# Mutations in a nanobody designed against a DUF3811 domain-containing protein

Target, a gammaproteobacterial DUF3811 domain-containing protein: MNRLTNLTPAEKKFIDDAIAAAERAAGKKLNQPNRHIVLNRARAQIESQRYADRQRALREDERQQSDFAWSRPRAPRR

Starting nanobody (numbered sequentially, like the target): EVQLQESGGGLVQAGGSLRLSCAASGSISSFFWVGWYRQAPGKQREVVAVIILGDIILYVDSVKGRFTISRDNAKNTVYLQMNSLKPEDTAVYYCNVGKIGSSGYDEWGKGTLVTVSS

Predicted structure:
Amino acid sequence: MNRLTNLTPAEKKFIDDAIAAAERAAGKKLNQPNRHIVLNRARAQIESQRYADRQRALREDERQQSDFAWSRPRAPRR
Amino acid sequence: EVQLQESGGGLVQAGGSLRLSCAASGSISSFFWVGWYRQAPGKQREVVAVIILGDIILYVDSVKGRFTISRDNAKNTVYLQMNSLKPEDTAVYYCNVGKIGSSGYDEWGKGTLVTVSS
Repeated sequence: MNRLTNLTPAEKKFIDDAIAAAERAAGKKLNQPNRHIVLNRARAQIESQRYADRQRALREDERQQSDFAWSRPRAPRR
Repeated sequence: EVQLQESGGGLVQAGGSLRLSCAASGSISSFFWVGWYRQAPGKQREVVAVIILGDIILYVDSVKGRFTISRDNAKNTVYLQMNSLKPEDTAVYYCNVGKIGSSGYDEWGKGTLVTVSS
């Protein structure tokens, strides 16, 4: 699935910033094929970030439950 | 924050070749763009070649077919292979990389001089 729904304002800005940065770096406006590639890659990065955030939250939840159950010292790893 | 060092510039006869290197002090795989720019005396800096998102490659029309940008992420290095050089390619060549987002920034190298004599 390469399309995302329910983009946050920050995610929409990231997409807009990606197009603007690509055109600044290239010194010209992107043609439609290159614009589509940038959009698809920016959306893929958003999905990867959403996945990573969800996994980080799950590991933090598991770590806090483990700390509560065993009263172990503060853990440096996640 | 990354530091960039260009090398490979010099004096070359028209029709000749040079390979520029841009060594980065850190990872370049996370940059949104990496590219080469040039500035001739009395002119504004212009894009030569850029890699966007790792796979969109764009060239200014005057170098298309003669110059090739590439990168080696394991070595944190960006290259510009310049073939069939012309006197109009004479300029200081700069490497530039950039990130976007809330912590976005870009970094420039110090430049390397390329002089193409007829």

All structures and outcomes below were computed rather than measured, with each mutant judged by its predicted interface.

## F32K

In the starting design, which served as the first baseline, F32 of CDR1 rested on target residues A18, A21 and A22. The mutant carrying F32K underperformed the baseline in predicted binding. It could not be placed reliably on the target, probably because an alanine-rich helical surface offers nothing to compensate a charged side chain.

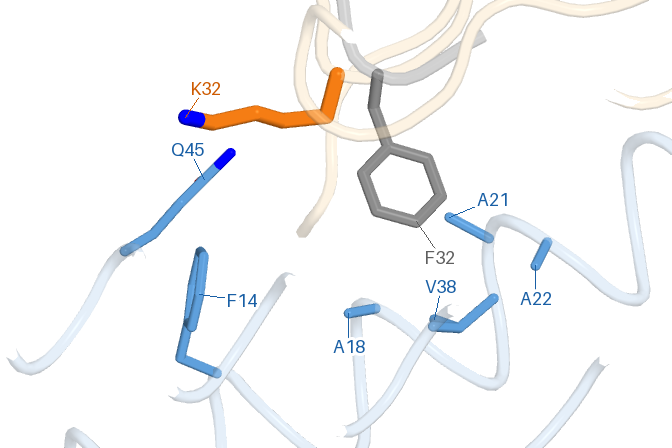
F32K near target A18, A21 and A22, with the old side chain in gray, the new one in orange and target residues in blue. In every panel, a dashed line is a polar contact in that particular model; the discussion ignores those that don't recur across predictions.

## F32M/L58R

Binder F32 covered the target's alanine patch, while L58 of CDR2 grazed target A26, L30 and N34. F32M/L58R was a large loss for predicted binding. No dependable binding mode emerged. Methionine lacks the flat ring, and arginine adds positive charge opposite a basic target, so either could have been responsible.

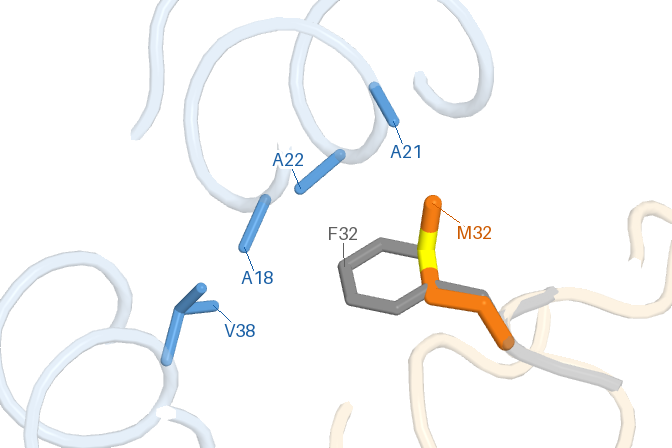
F32M near target A18, A21 and A22, with the mutant laid onto the baseline pose.

## I52P

I52 of CDR2 lay against target A22. The model estimated that I52P greatly diminished binding. The mutant's position on the target was uncertain. Proline removes a backbone NH and restricts the chain, which may have distorted the CDR2 segment that meets the target.

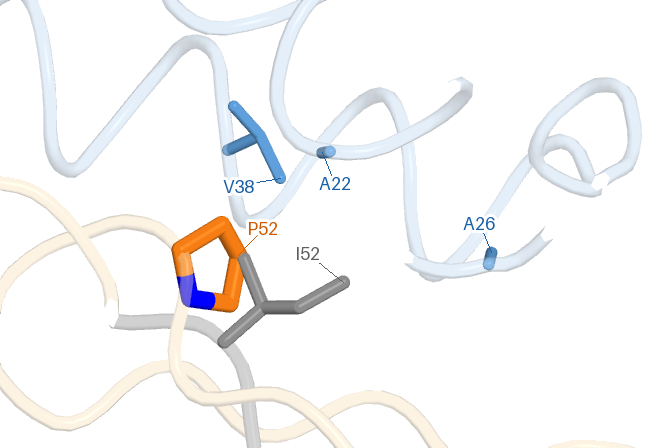
I52P near target A22, A26 and V38.

## L53V/G101A

L53 of CDR2 contacted target V38 and R41 and hydrogen-bonded to R41 through its backbone, whereas G101 of CDR3 had no persistent contact. The L53V/G101A mutant outperformed the baseline in predicted binding and replaced it. V53 kept both interactions with R41 but no longer reached V38, and A101 stayed clear of the target. The contacts did not explain the gain, and neither mutation could be credited alone.

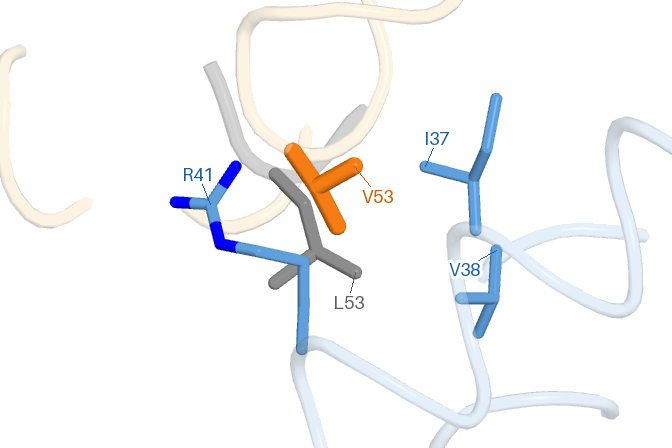
L53V near target I37, V38 and R41.

## F32N/I56V

Binder F32 sat on target A18, A21 and A22, and I56 of CDR2 on target N34 and I37. F32N/I56V amounted to a large predicted loss for binding. No reliable complex was obtained. Both mutations reduced nonpolar surface, a plausible cause, although their effects were not separated.

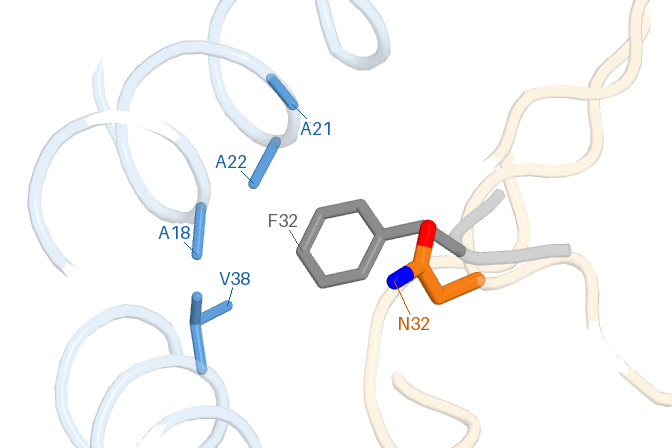
F32N near target A18, A21 and A22, with the mutant laid onto the baseline pose.

## F32W/V50F

Beside the patch covered by binder F32, V50 of CDR2 contacted target A25 and A26. By the model's estimate, F32W/V50F sharply weakened binding. The mutant had no well-defined placement. Both side chains grew, and a close fit against alanines may have left too little room for one or both.

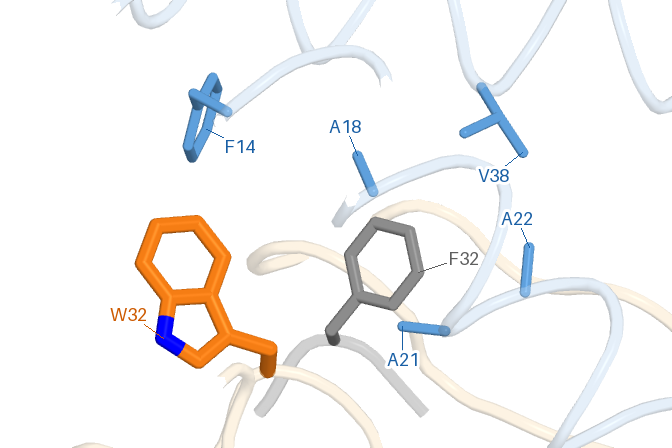
F32W near target F14, A18, A21, A22 and V38.

## D55K/I56Y

D55 of CDR2 formed a salt bridge with target R41, and its neighbor I56 lay on target N34 and I37. The mutant bearing D55K/I56Y fell far short of the baseline in predicted binding. Its pose was unresolved. Lysine would be expected to repel R41, and tyrosine may have crowded the helix, but their shares of the loss were unknown.

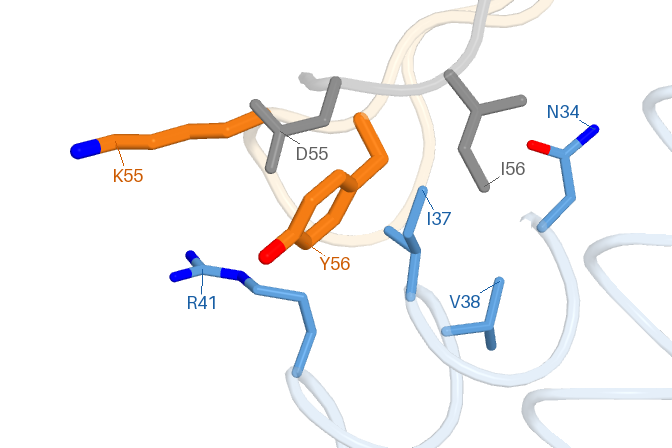
D55K/I56Y near target N34, I37, V38 and R41.

## G104D

G104 of CDR3 made only marginal contact with target R24. In the prediction, G104D was a major setback for binding. An aspartate might have paired with that arginine, yet no trustworthy pose was found. The contacts left this unexplained, though extra charge beside the binder's D106 and E107 may have disturbed the loop.

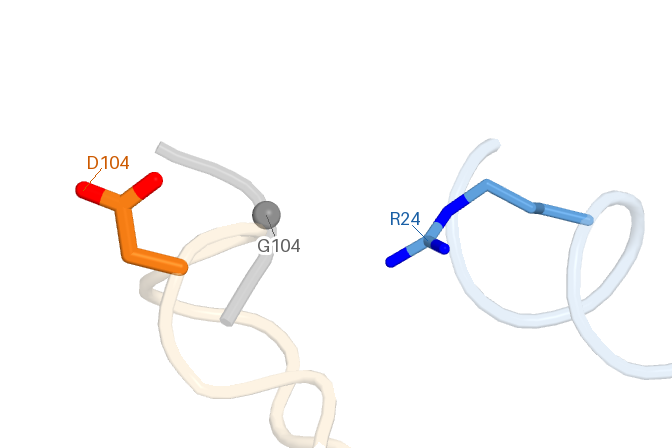
G104D near target R24, with the mutant laid onto the baseline pose.

## D55E

Binder D55 was paired with target R41 in a salt bridge. The model estimated that D55E boosted binding, and this mutant became the baseline. E55 kept the salt bridge and also leaned on target I37. The extra methylene probably supplied reach and nonpolar contact without sacrificing the charge.

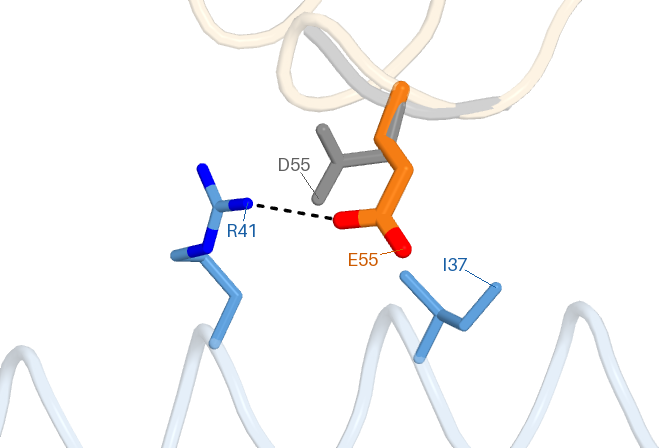
D55E near target I37 and R41.

## V50T/G104F

In this baseline, binder V50 lightly touched target A25 and A26, and binder G104 brushed target R24. The V50T/G104F mutant roughly matched the baseline in predicted binding and was not kept. T50 behaved much like valine, F104 settled on target A21, and binder I52 gained target A26. However, target R24 lost its contact with binder W33 and its salt bridge with binder D106, and binder I100 left target D17. The gains and losses may have canceled.

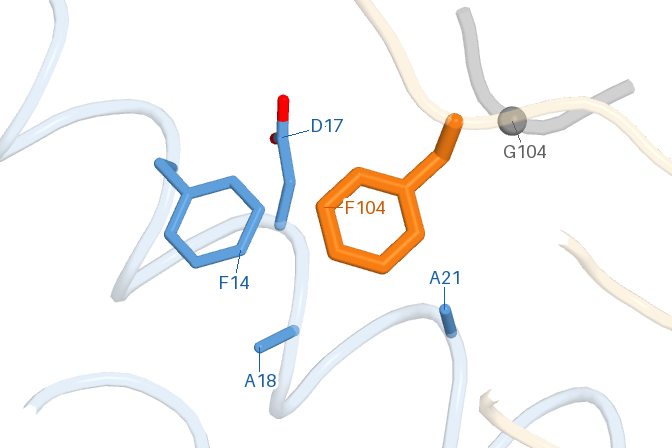
G104F near target F14, D17, A18 and A21.

## L58S

Binder L58 skimmed target A26, L30 and N34. L58S was essentially neutral for predicted binding, so the baseline stood. S58 hydrogen-bonded to K28 in the target's loop, and binder V50 sat more firmly on target A26. Binder K64 also came close to K28, and repulsion between the lysines may have offset the benefit.

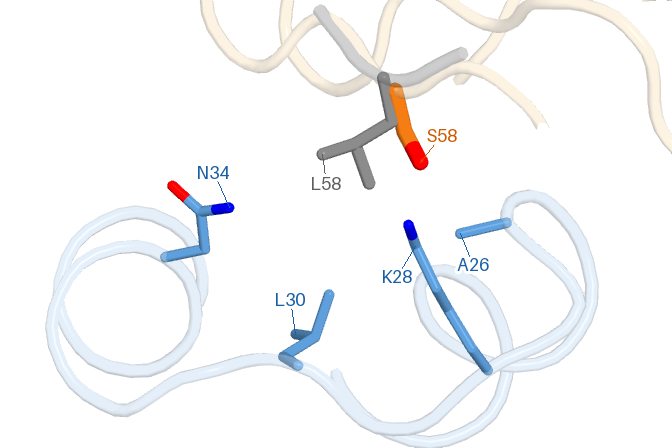
L58S near target A26, K28, L30 and N34.

## V53L/L58S

Binder V53 contacted target R41 and hydrogen-bonded to it through the backbone, while binder L58 lay loosely by target A26, L30 and N34. The model estimated that V53L/L58S strengthened binding, and the pair was carried forward. The restored L53 regained target V38, and S58 only grazed target A26 and K28. Binder Y59 formed a backbone hydrogen bond to K28, binder V50 closed on A26, and binder K64 again approached K28. Because L58S alone had been neutral, leucine's longer reach probably helped in this background, possibly in concert with the serine.

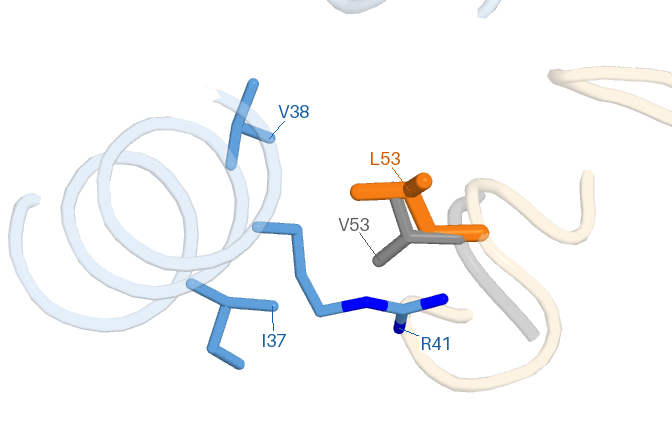
V53L near target I37, V38 and R41.

## F32I/I52Y

Binder F32 and I52 shared target A22, with F32 also covering A18 and A21. The mutant with F32I/I52Y trailed the baseline by a wide margin in predicted binding. It could not be positioned with confidence. Exchanging the aromatic and branched side chains kept the region largely nonpolar, suggesting that shape mattered at one or both positions.

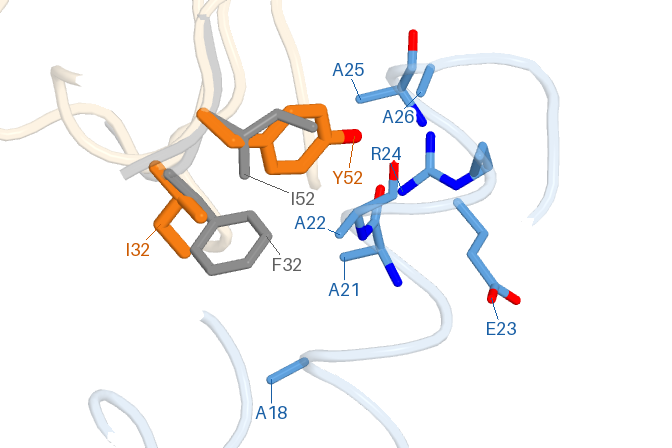
F32I/I52Y near target A18, A21, A22, A25 and A26, with the mutant laid onto the baseline pose.

## S58G/S102Y

Binder S58 had slight contact with target A26 and K28, as did S102 of CDR3 with target K13 and D17. S58G/S102Y was a heavy loss for modelled binding. Neither new residue engaged the target consistently, and the backbone hydrogen bond from binder Y59 to K28 disappeared. Glycine may have loosened that strand, but a cost from the tyrosine could not be excluded.

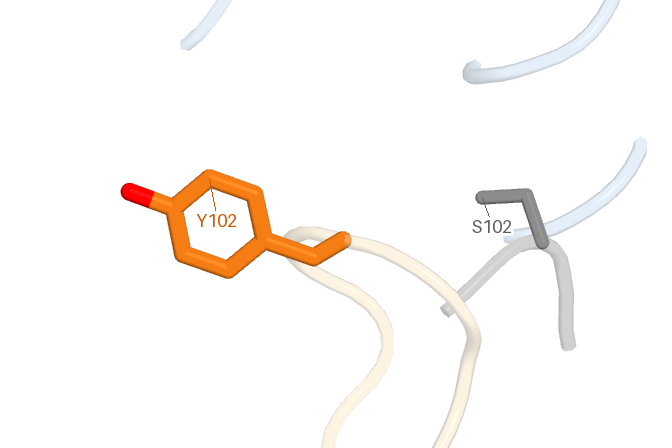
S102Y, with the baseline binder laid onto the new pose and no target residue close enough to draw.

## G54N/A101G

Neither G54 of CDR2 nor A101 of CDR3 had a lasting contact with the target. The model estimated that G54N/A101G left binding about the same, and it was not adopted. Both positions remained out of contact, although binder I100 lost target F14 and D17. Alanine may have steadied CDR3, but any benefit was too small to show in this comparison.

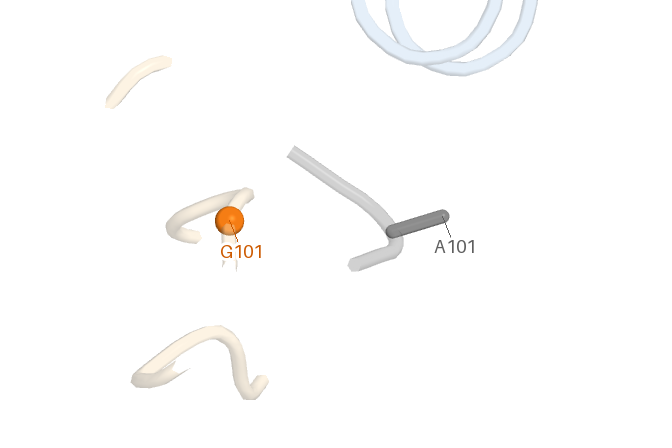
A101G, with the baseline binder laid onto the new pose and no target residue close enough to draw.

## I28L

I28 of CDR1 did not engage the target consistently. The I28L mutant was on a par with the baseline in predicted binding and was set aside. L28 made no stable contact either, as expected for a conservative exchange outside the interface.

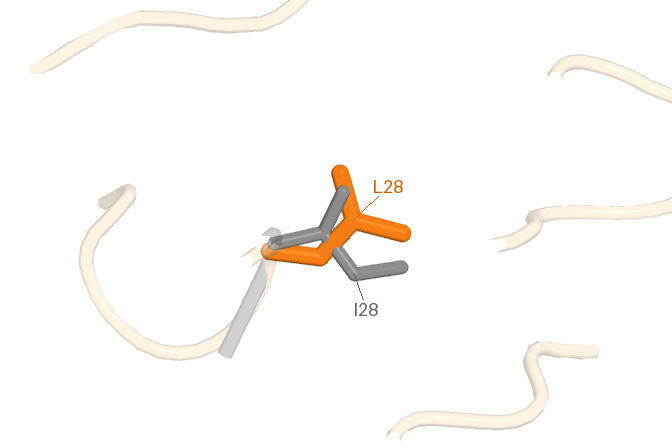
I28L, with no target residue close enough to draw.

## S102P

Binder S102 sat at the fringe of the interface, by target K13 and D17. S102P made little difference to predicted binding, and the baseline was retained. P102 did not hold those contacts, and binder I100 lost D17, suggesting that this edge contributed little.

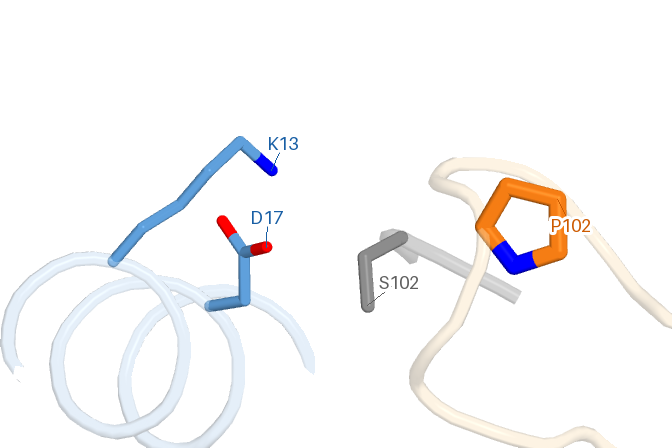
S102P near target K13 and D17.

## G54N

Binder G54 lay between L53 and E55 without a steady contact of its own. The model estimated that G54N did not appreciably change binding, and it was not retained. N54 likewise stayed off the target. Its neutrality implied that A101G had also had little effect when the two were combined.

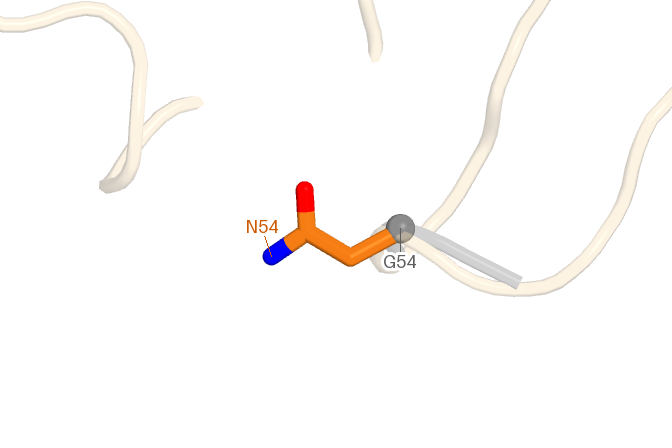
G54N, with no target residue close enough to draw.

## Final design and what the predictions favored

The best design was the baseline established by V53L/L58S, which differed from the start by D55E/L58S/G101A. Its predicted binding was far better than that of the starting nanobody, although the modelled interface was only moderately confident.

Final nanobody: EVQLQESGGGLVQAGGSLRLSCAASGSISSFFWVGWYRQAPGKQREVVAVIILGEIISYVDSVKGRFTISRDNAKNTVYLQMNSLKPEDTAVYYCNVGKIASSGYDEWGKGTLVTVSS

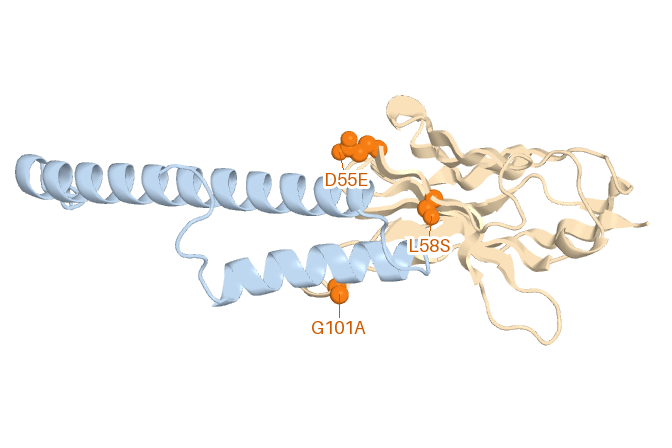
The final complex, with the target in pale blue, the binder in pale orange and the side chains of D55E/L58S/G101A as orange spheres.

The predictions favored close-fitting nonpolar side chains over the target's alanine-rich helix. Binder F32 covered A18, A21 and A22, and every mutant that replaced it fared worse, although only F32K tested it alone. Binder I52, V50, W33 and V47 extended this surface across A22, A25 and A26, and binder Y37 hydrogen-bonded to the A25 backbone. Toward the other end, binder I100 lay on target F14, D17 and A18, while binder D106 paired with target R24.

On the helix bearing target N34, I37, V38 and R41, the predictions favored aliphatic residues at binder positions 53 and 56 and an acid at 55, where glutamate outperformed aspartate. Leucine at 53 was preferred alongside serine at 58, a combination in which the binder's Y59 backbone bonded to target K28.

Binder positions 28, 54 and 101 tolerated the substitutions tried, as did 102 with proline. The predictions argued against lysine at 32, proline at 52 and aspartate at 104. On the weaker evidence of double mutants, they also disfavored larger aromatics at 32, 50, 52 or 56, positive charge at 55 or 58, and glycine at 58 combined with tyrosine at 102.